Researcher: The binder covers a patch of strands and flanking loops on an AbfB domain-containing protein from Streptomyces.

The target sequence is MSTKASAPAKRGGHPSPAAPRAAESPVLPHGDPTPTPAKSPFRQGGSPKATGGEIAVRSLNHPGDYWHLSGDDVKLGPLTSAAARRAATFRLVKGLANGRCYSFATAGGGYLNARDGLLRAGDDDGSPAFERDATFCPRPSAFAGGTSLESAAHSGRFLRHDGSRLRLDPYRNTDLYRADSAFLLVDKPA

The starting design, a 64-residue minibinder, is MSEREKMKAKVIAKAKKYGLSDEDIDEFFADYDDFIDDDDGGYNPASMAMLSNLAISRFKRRNQ

Predicted structure:
């Protein structure tokens, strides 16, 4: 049939129950070693979710402020409700493009990525470009306890907050840039 | 002592400070080592520090 849907798409007349459009549980499979009958080879990614698990990301220079989703955009701000705490909860996984680095999985089944220089949630389309844009490599911070996050797609560019936005910006040798790019990963908010 | 071992010792000291038992610590490092060792074996010290601080945050949570 053509790609034009002329009828009200009231039903998936075609065999959509097996279509995994939005049927994937928005949550990632728990890394818990449940005794599933088939140990699907790497369908669940081994054990990295059990160790990485659910996390939040806190700014060091704004220690009450966390990364949180507002729609697909990542904002930096306080967590003042259960909904905000859920929107600030990500799963730390091995980097989609580099296993020495990390990606941040969202409850909606996507990943945080900085494709357009702003950190946003998006679905993995399987392309190497997306997977690099969603992969971040920890680097030393000038601040004790802090970590900076370099893009795997754009060497020399780090995540930093700019007001309430998280941007991917070229490194600058300034105290402000170093402070704005220093983060701490913590256990998920209560 | 390797950098990995030094960082693990710091995490262990913090866990004990927050009242975790040796069993809790062993359970944590079983998961931690599996997560860290699932790749080609190179450790980035910044990754180690990041994950160690995450662990400490979780120790605080378990201790309430």
């Amino acid at each position: 049939m053509s790609t034009k849907a002329s009828a009200p798409a009231k039903r998936g007349g075609h065999p959509s129950p097996a279509a995994p459009r939005a049927a994937e549980s928005p949550v990632l499979p728990h890394g818990d070693p449940t005794p599933t009958p088939a140990k699907s080879p790497f369908r669940q990614g081994g054990s990295p979710k059990a160790t990485g698990g659910e996390i939040a990301v806190r700014s060091l220079n704004h220690p009450g402020d966390y990364w949180h989703l507002s729609g697909d955009d990542v904002k930096l701000g306080p967590l003042t409700s259960a909904a905000a705490r859920r929107a600030a909860t990500f799963r730390l996984v091995k980097g989609l493009a580099n296993g020495r680095c990390y990606s941040f999985a969202t409850a909606g089944g996507g990943y945080l990525n900085a494709r357009d220089g702003l950190l946003r949630a998006g679905d993995d389309d399987g392309s190497p470009a997306f997977e690099r844009d969603a992969t971040f490599c920890p680097r030393p911070s000038a601040f004790a306890g802090g970590t900076s996050l370099e893009s795997a797609a754009h060497s020399g560019r780090f995540l930093r907050h700019d007001g309430s936005r998280l941007r991917l910006d070229p490194y600058r040798n300034t105290d402000l840039y170093r402070a704005d790019s220093a983060f701490l990963l913590v256990d998920k908010p209560a | 002592m390797s950098e990995r071992e030094k960082m693990k010792a710091k995490v262990i000291a913090k866990a004990k400070k927050y009242g975790l038992s040796d069993e809790d610590i062993d359970e944590f490092f079983a998961d931690y080592d599996d997560f860290i060792d699932d790749d080609d074996g190179g450790y980035n010290p910044a990754s180690m520090a990041m994950l160690s601080n995450l662990a400490i945050s979780r120790f605080k949570r378990r201790n309430q």

How does it sit?

Modeller: Its second and third helices and their connecting loop meet the target. Every structure and binding effect here is predicted in silico, not measured. Each trial is compared with the incumbent, the best design so far.

Researcher: What do Leu54Val and Arg61Leu do in the binder's third helix?

Modeller: Predicted binding is essentially unchanged, so the incumbent stays. Val54 still meets target Ile55, trading Val186 for Leu185. Leu61 gives up arginine's salt bridge to target Asp187, which suggests that bridge is dispensable.

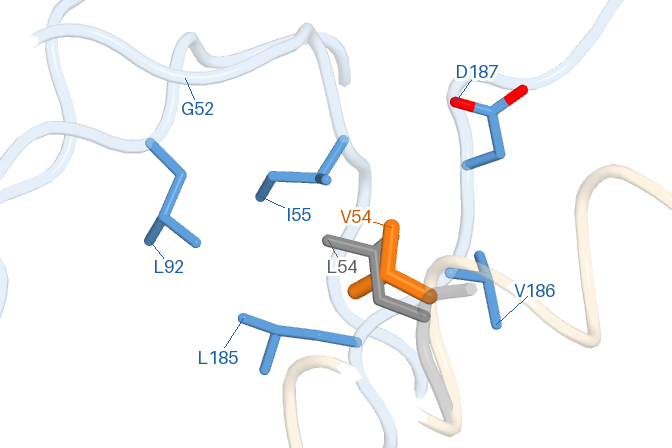
Leu54Val near target Ile55, Leu185 and Val186, with the old side chain gray, the new one orange and target residues blue. In every panel, a dashed line is a polar contact in that particular model; the text goes by what most predictions agree on, which may be fewer bonds.

Researcher: And Asp31Asn with Phe35Leu, in the second helix?

Modeller: The pair is computed to be about neutral and is dropped. Asn31 swaps contact with target Thr51 for a backbone hydrogen bond to Gly52. Leu35 retains target Lys94 and Tyr102, apparently a fair hydrophobic substitute.

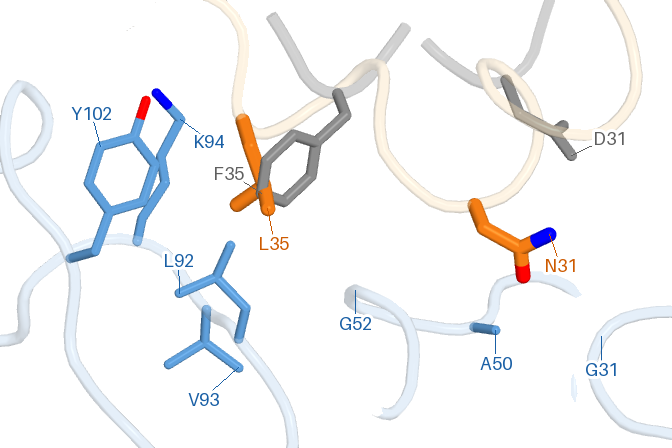
Phe35Leu and Asp31Asn with target Gly52, Lys94 and Tyr102.

Researcher: What about Leu54Arg alone?

Modeller: It is predicted to bind far worse, with no reliable placement on the target. Leucine rests against target Ile55 and Val186, and that greasy surface probably cannot accommodate a long, charged side chain.

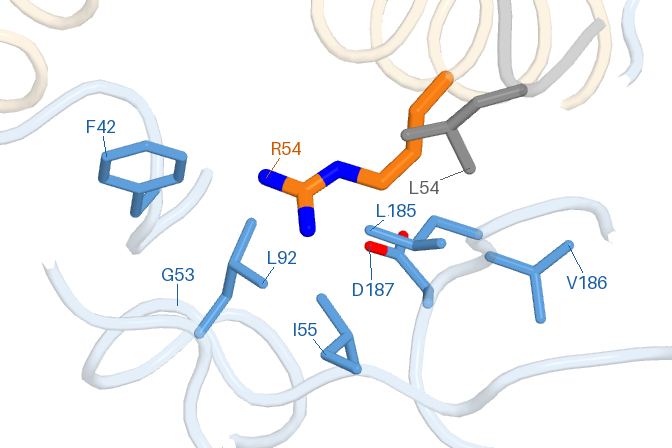
Leu54Arg with target Ile55, Leu185 and Val186.

Researcher: How do Glu27Lys in the second helix and Tyr43Phe in the loop fare?

Modeller: They outperform in silico and enter the incumbent. Position 27 has no lasting target contact either way, while Phe43 newly grazes target Arg100. The binder resettles, and its Ser47 gains a hydrogen bond to target Tyr102. Neither mutation can be credited separately.

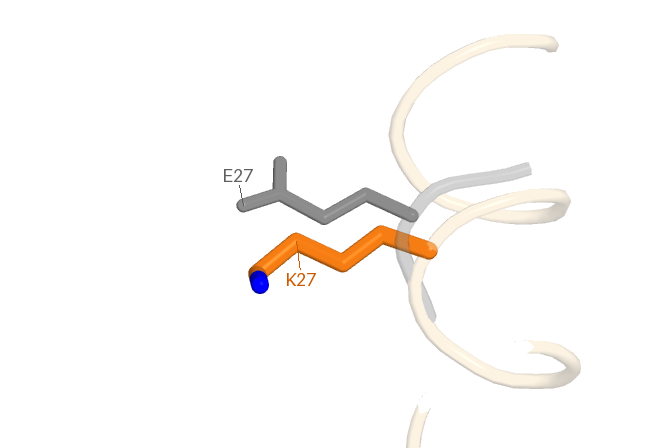
Glu27Lys, with the old binder overlaid on the new pose and no target residue close enough to draw.

Researcher: What happens with Asp31Ala?

Modeller: Predicted binding is improved, and alanine is carried forward. Asp31 has no stable contact in the incumbent, whereas Ala31 brushes target Ala50 and Thr51. Binder Ile36 and Leu51 now reach target Tyr102, although binder Asp40 loses its salt bridge to target Arg100. A small, uncharged residue may allow closer seating.

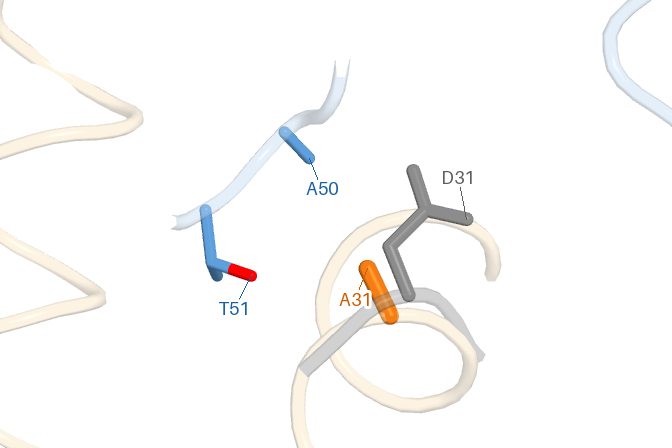
Asp31Ala beside target Ala50 and Thr51, with the old binder overlaid on the new pose.

Researcher: Suppose we combine Asn44Trp in the loop with Arg58Phe in the third helix.

Modeller: That is computed to be strongly unfavorable. Trp44 loses asparagine's hydrogen bond to the backbone of target Pro138. Phe58 still touches target Asp187 but cannot supply arginine's salt bridge or its hydrogen bonds to the Gly52 and Glu54 backbone. Either loss could matter.

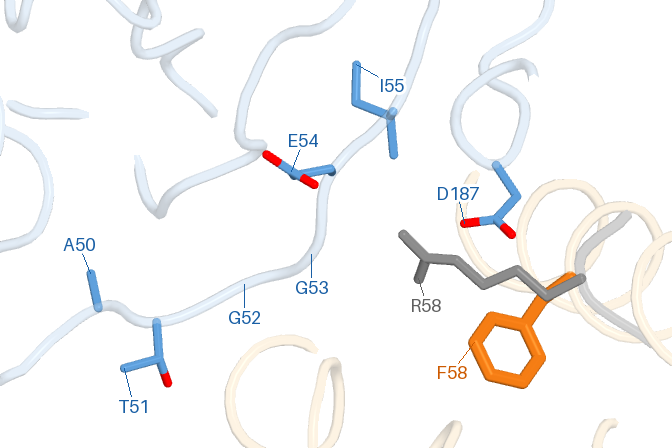
Arg58Phe with target Gly52, Glu54 and Asp187.

Researcher: What of Ala31Lys with the loop mutation Asp39Leu?

Modeller: This variant underperforms badly in silico. Lys31 loses alanine's light touch on the target. Leu39 reaches target Tyr102, which aspartate does not, but binder Ile36 and Leu51 leave that ring. The new contact may displace more useful ones.

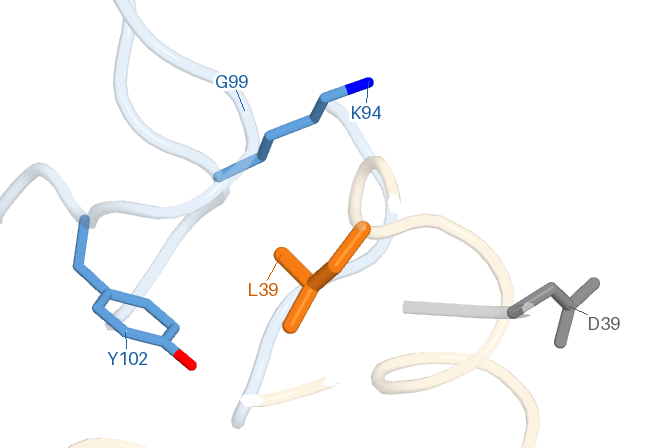
Asp39Leu near target Lys94, Gly99 and Tyr102, with the old binder overlaid on the new pose.

Researcher: And Leu54Trp with Arg61Phe?

Modeller: Predicted binding is sharply reduced. Trp54 adds target Phe42, Leu185 and Asp187 to leucine's partners, but Phe61 loses arginine's contacts. Binder Ser57 also comes away from the target, and binder Arg58 loses a hydrogen bond. Since leucine is tolerated at 61, I suspect the tryptophan's bulk, though it is not isolated.

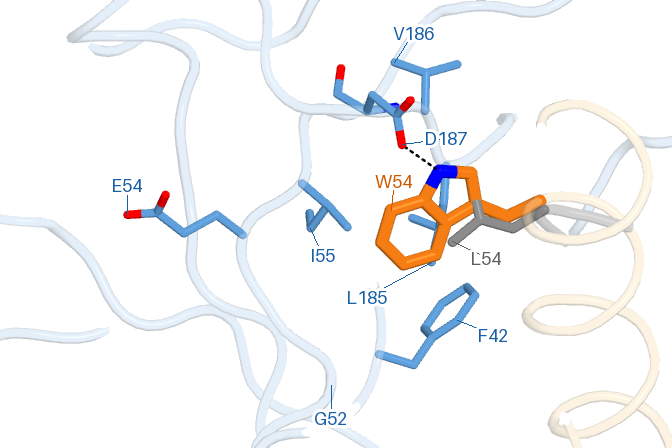
Leu54Trp with target Phe42, Ile55, Leu185 and Val186, the old binder overlaid on the new pose.

Researcher: Does Asp37Asn in the loop matter?

Modeller: It leaves predicted binding about the same, so aspartate stays. Asp37's backbone hydrogen bonds to target Gly99 and Arg100 give way to a faint Arg100 contact. Neither those bonds nor the charge seems essential.

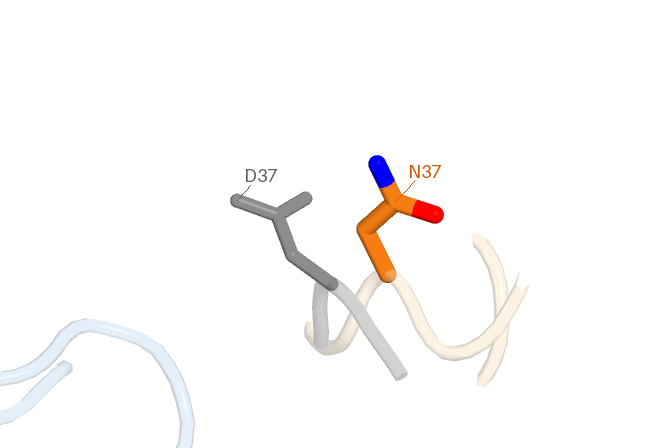
Asp37Asn, with the old binder overlaid on the new pose and no target residue close enough to draw.

Researcher: How about Ile36Asp in the loop and Leu51Tyr in the third helix?

Modeller: The design is predicted to bind worse. Both original side chains lie against target Tyr102. Asp36 only skims target Arg100, while Tyr51 turns to target Thr51 and Gly52, making a hydrogen bond. Losing hydrophobic cover on Tyr102 plausibly outweighs that gain.

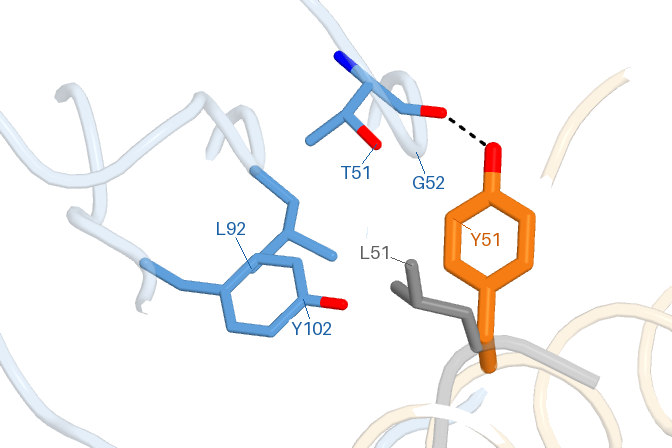
Leu51Tyr with target Thr51, Gly52 and Tyr102.

Researcher: And Ile36Trp with Asp39Gln?

Modeller: Together they are computed to be highly unfavorable. Trp36 exchanges isoleucine's hold on target Arg100 and Tyr102 for a glancing contact with Lys94, and Gln39 gains only a touch on target Arg100. Hydrophobicity alone appears insufficient at 36; shape probably counts too.

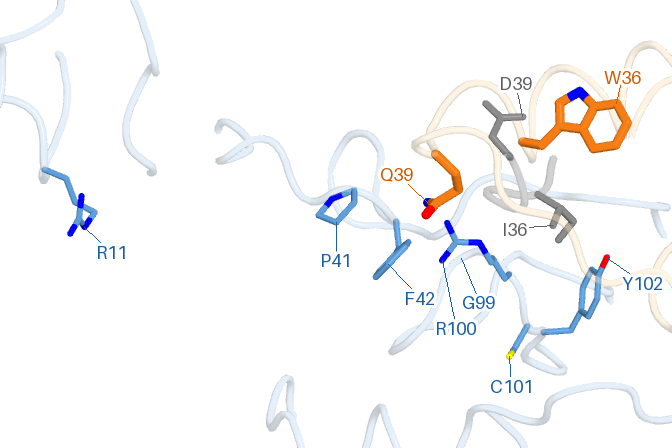
Ile36Trp and Asp39Gln with target Arg100 and Tyr102.

Researcher: What do Asn53Tyr and Arg58Glu do in the third helix?

Modeller: They greatly underperform in silico, and no dependable complex emerges. Asn53 only lightly meets target Gly145, Leu184 and Leu185, but Arg58 pairs with target Asp187. Glutamate would put like charges together, a likely cause, though the tyrosine may contribute.

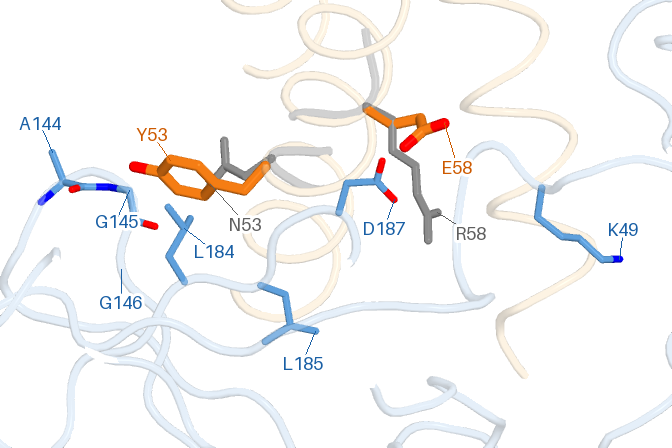
Arg58Glu and Asn53Tyr near target Asp187, Gly145 and Leu184, with the variant overlaid on the earlier design's pose.

Researcher: What about Asp33Met in the second helix with Ser57Lys in the third?

Modeller: Predicted binding is greatly reduced, and the binder's position becomes uncertain. Asp33 has no regular partner, whereas Ser57 nestles against target Val186 and hydrogen-bonds to the Asp187 backbone. Lysine may be too long there.

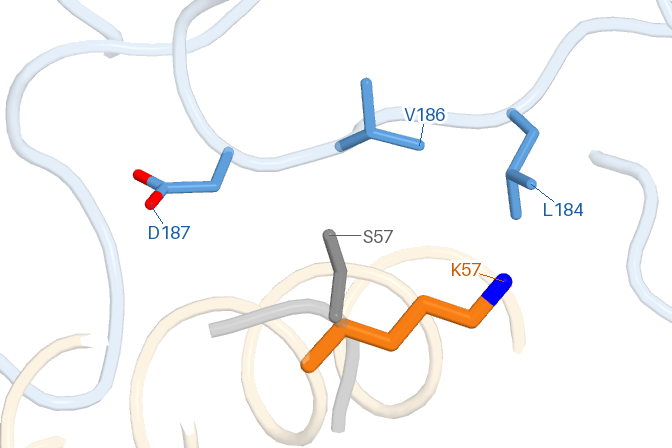
Ser57Lys near target Leu184, Val186 and Asp187, with the variant overlaid on the earlier design's pose.

Researcher: And Met7Glu with Ile12Thr, in the first helix?

Modeller: This design is predicted to bind better and becomes the incumbent. Neither position holds a target contact, before or after. The binder moves, bringing its Phe28 and Ala31 against target Phe42 and its Phe35 against target Ala50. The contacts don't explain how these polar replacements cause that.

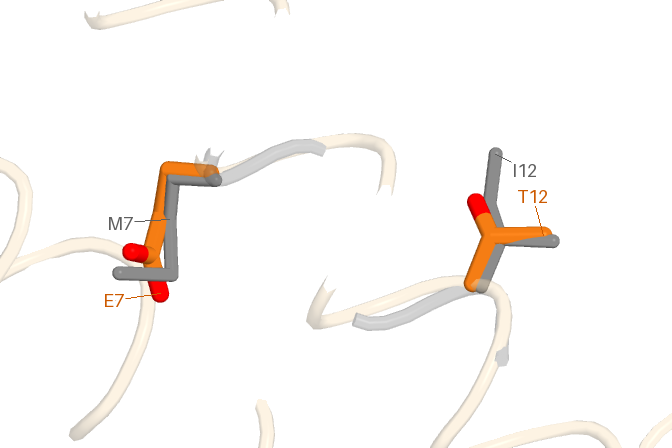
Met7Glu and Ile12Thr, with no target residue close enough to draw.

Researcher: What does Asp37Phe do?

Modeller: It is computed to be very unfavorable. Position 37 trades a slight contact with target Arg100 for one with Lys94. Despite new polar contacts nearby, binder Ala31, Ile36 and Ala46 lose target Phe42, Tyr102 and Pro140, respectively. As asparagine is tolerated, bulk or hydrophobicity seems likelier to blame than lost charge.

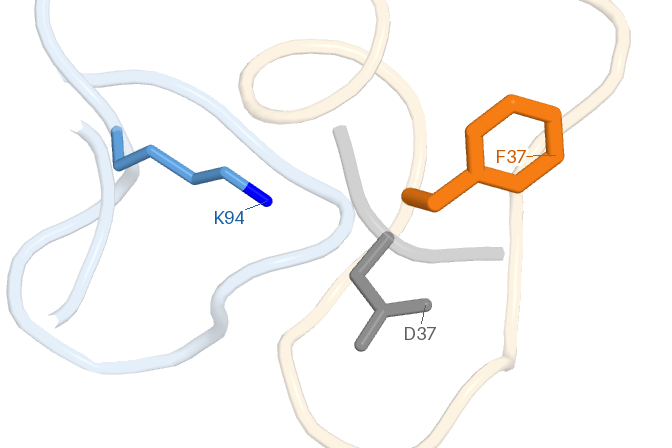
Asp37Phe beside target Lys94.

Researcher: How do Asn53His and Ser57Tyr fare?

Modeller: They underperform in silico. His53 keeps target Leu184 but loses the incumbent's hydrogen bond to the Gly145 backbone. Tyr57 touches target Val186 and Asp187 without serine's hydrogen bond. Binder Phe28 and Ala31 also leave target Phe42, so the larger rings may unseat the binder.

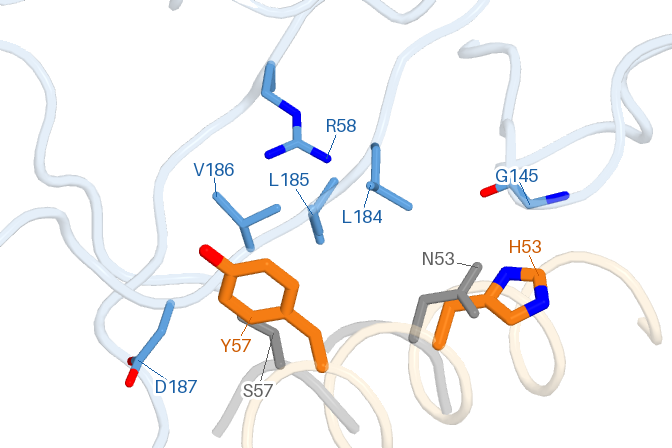
Ser57Tyr and Asn53His with target Gly145, Leu184, Val186 and Asp187.

Researcher: And Phe35Leu with Leu51Met?

Modeller: Predicted binding is effectively unchanged, and the incumbent stands. Leu35 keeps only target Thr51 from phenylalanine's broad footprint. Met51 holds target Tyr102 and swaps Phe42 for Leu92. A new salt bridge from binder Asp37 to target Lys94 may compensate.

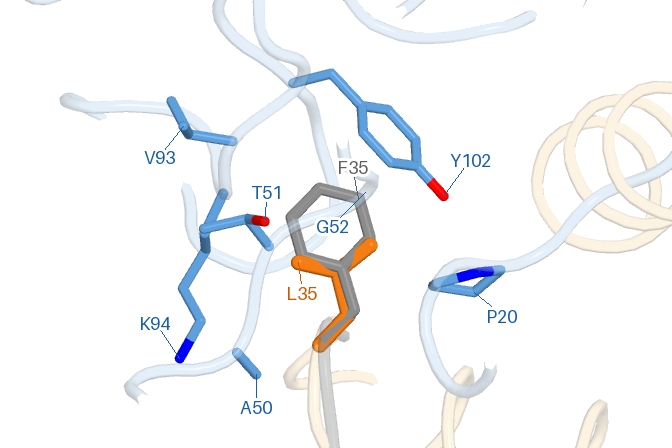
Phe35Leu with target Thr51, Lys94 and Tyr102, the old binder overlaid on the new pose.

Researcher: Which design is best overall?

Modeller: The one carrying Met7Glu, Ile12Thr, Glu27Lys, Asp31Ala and Tyr43Phe. It is predicted to bind far better than the start, with a confidently modelled interface.

Its sequence is MSEREKEKAKVTAKAKKYGLSDEDIDKFFAAYDDFIDDDDGGFNPASMAMLSNLAISRFKRRNQ

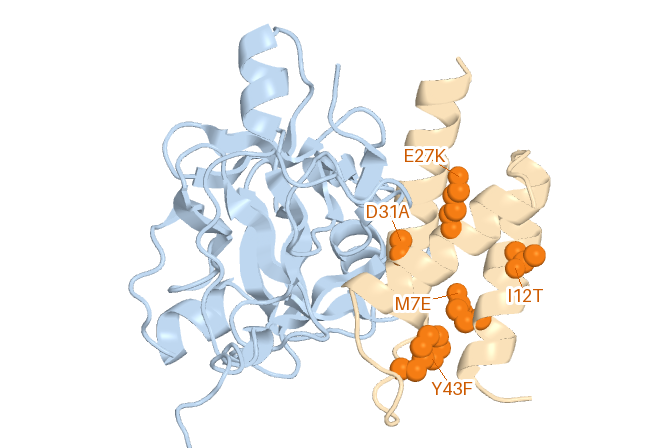
The final complex, with the target pale blue, the binder pale orange and side chains that differ from the start as orange spheres.

Researcher: So what does this target want?

Modeller: The predictions favor hydrophobic cover around target Tyr102, from binder Phe35, Ile36, Met50 and Leu51, and around target Phe42, from binder Phe28 and a small Ala31. Leucine can serve at 35, and methionine at 51. Binder position 54 suits a modest aliphatic residue against target Ile55.

They also favor retaining the binder's polar anchors: Arg58 pairing with target Asp187, and compact Asn44, Asn53 and Ser57 bonding to target backbone, although that evidence comes from paired mutations. Binder Arg61 seems more forgiving, and 37 suits a small polar residue.

Avoid arginine at binder position 54 and phenylalanine at 37. Be wary of charge at 31 or 36, an acid at 58, and bulky replacements at 36, 53, 54 or 57, even when they add contacts.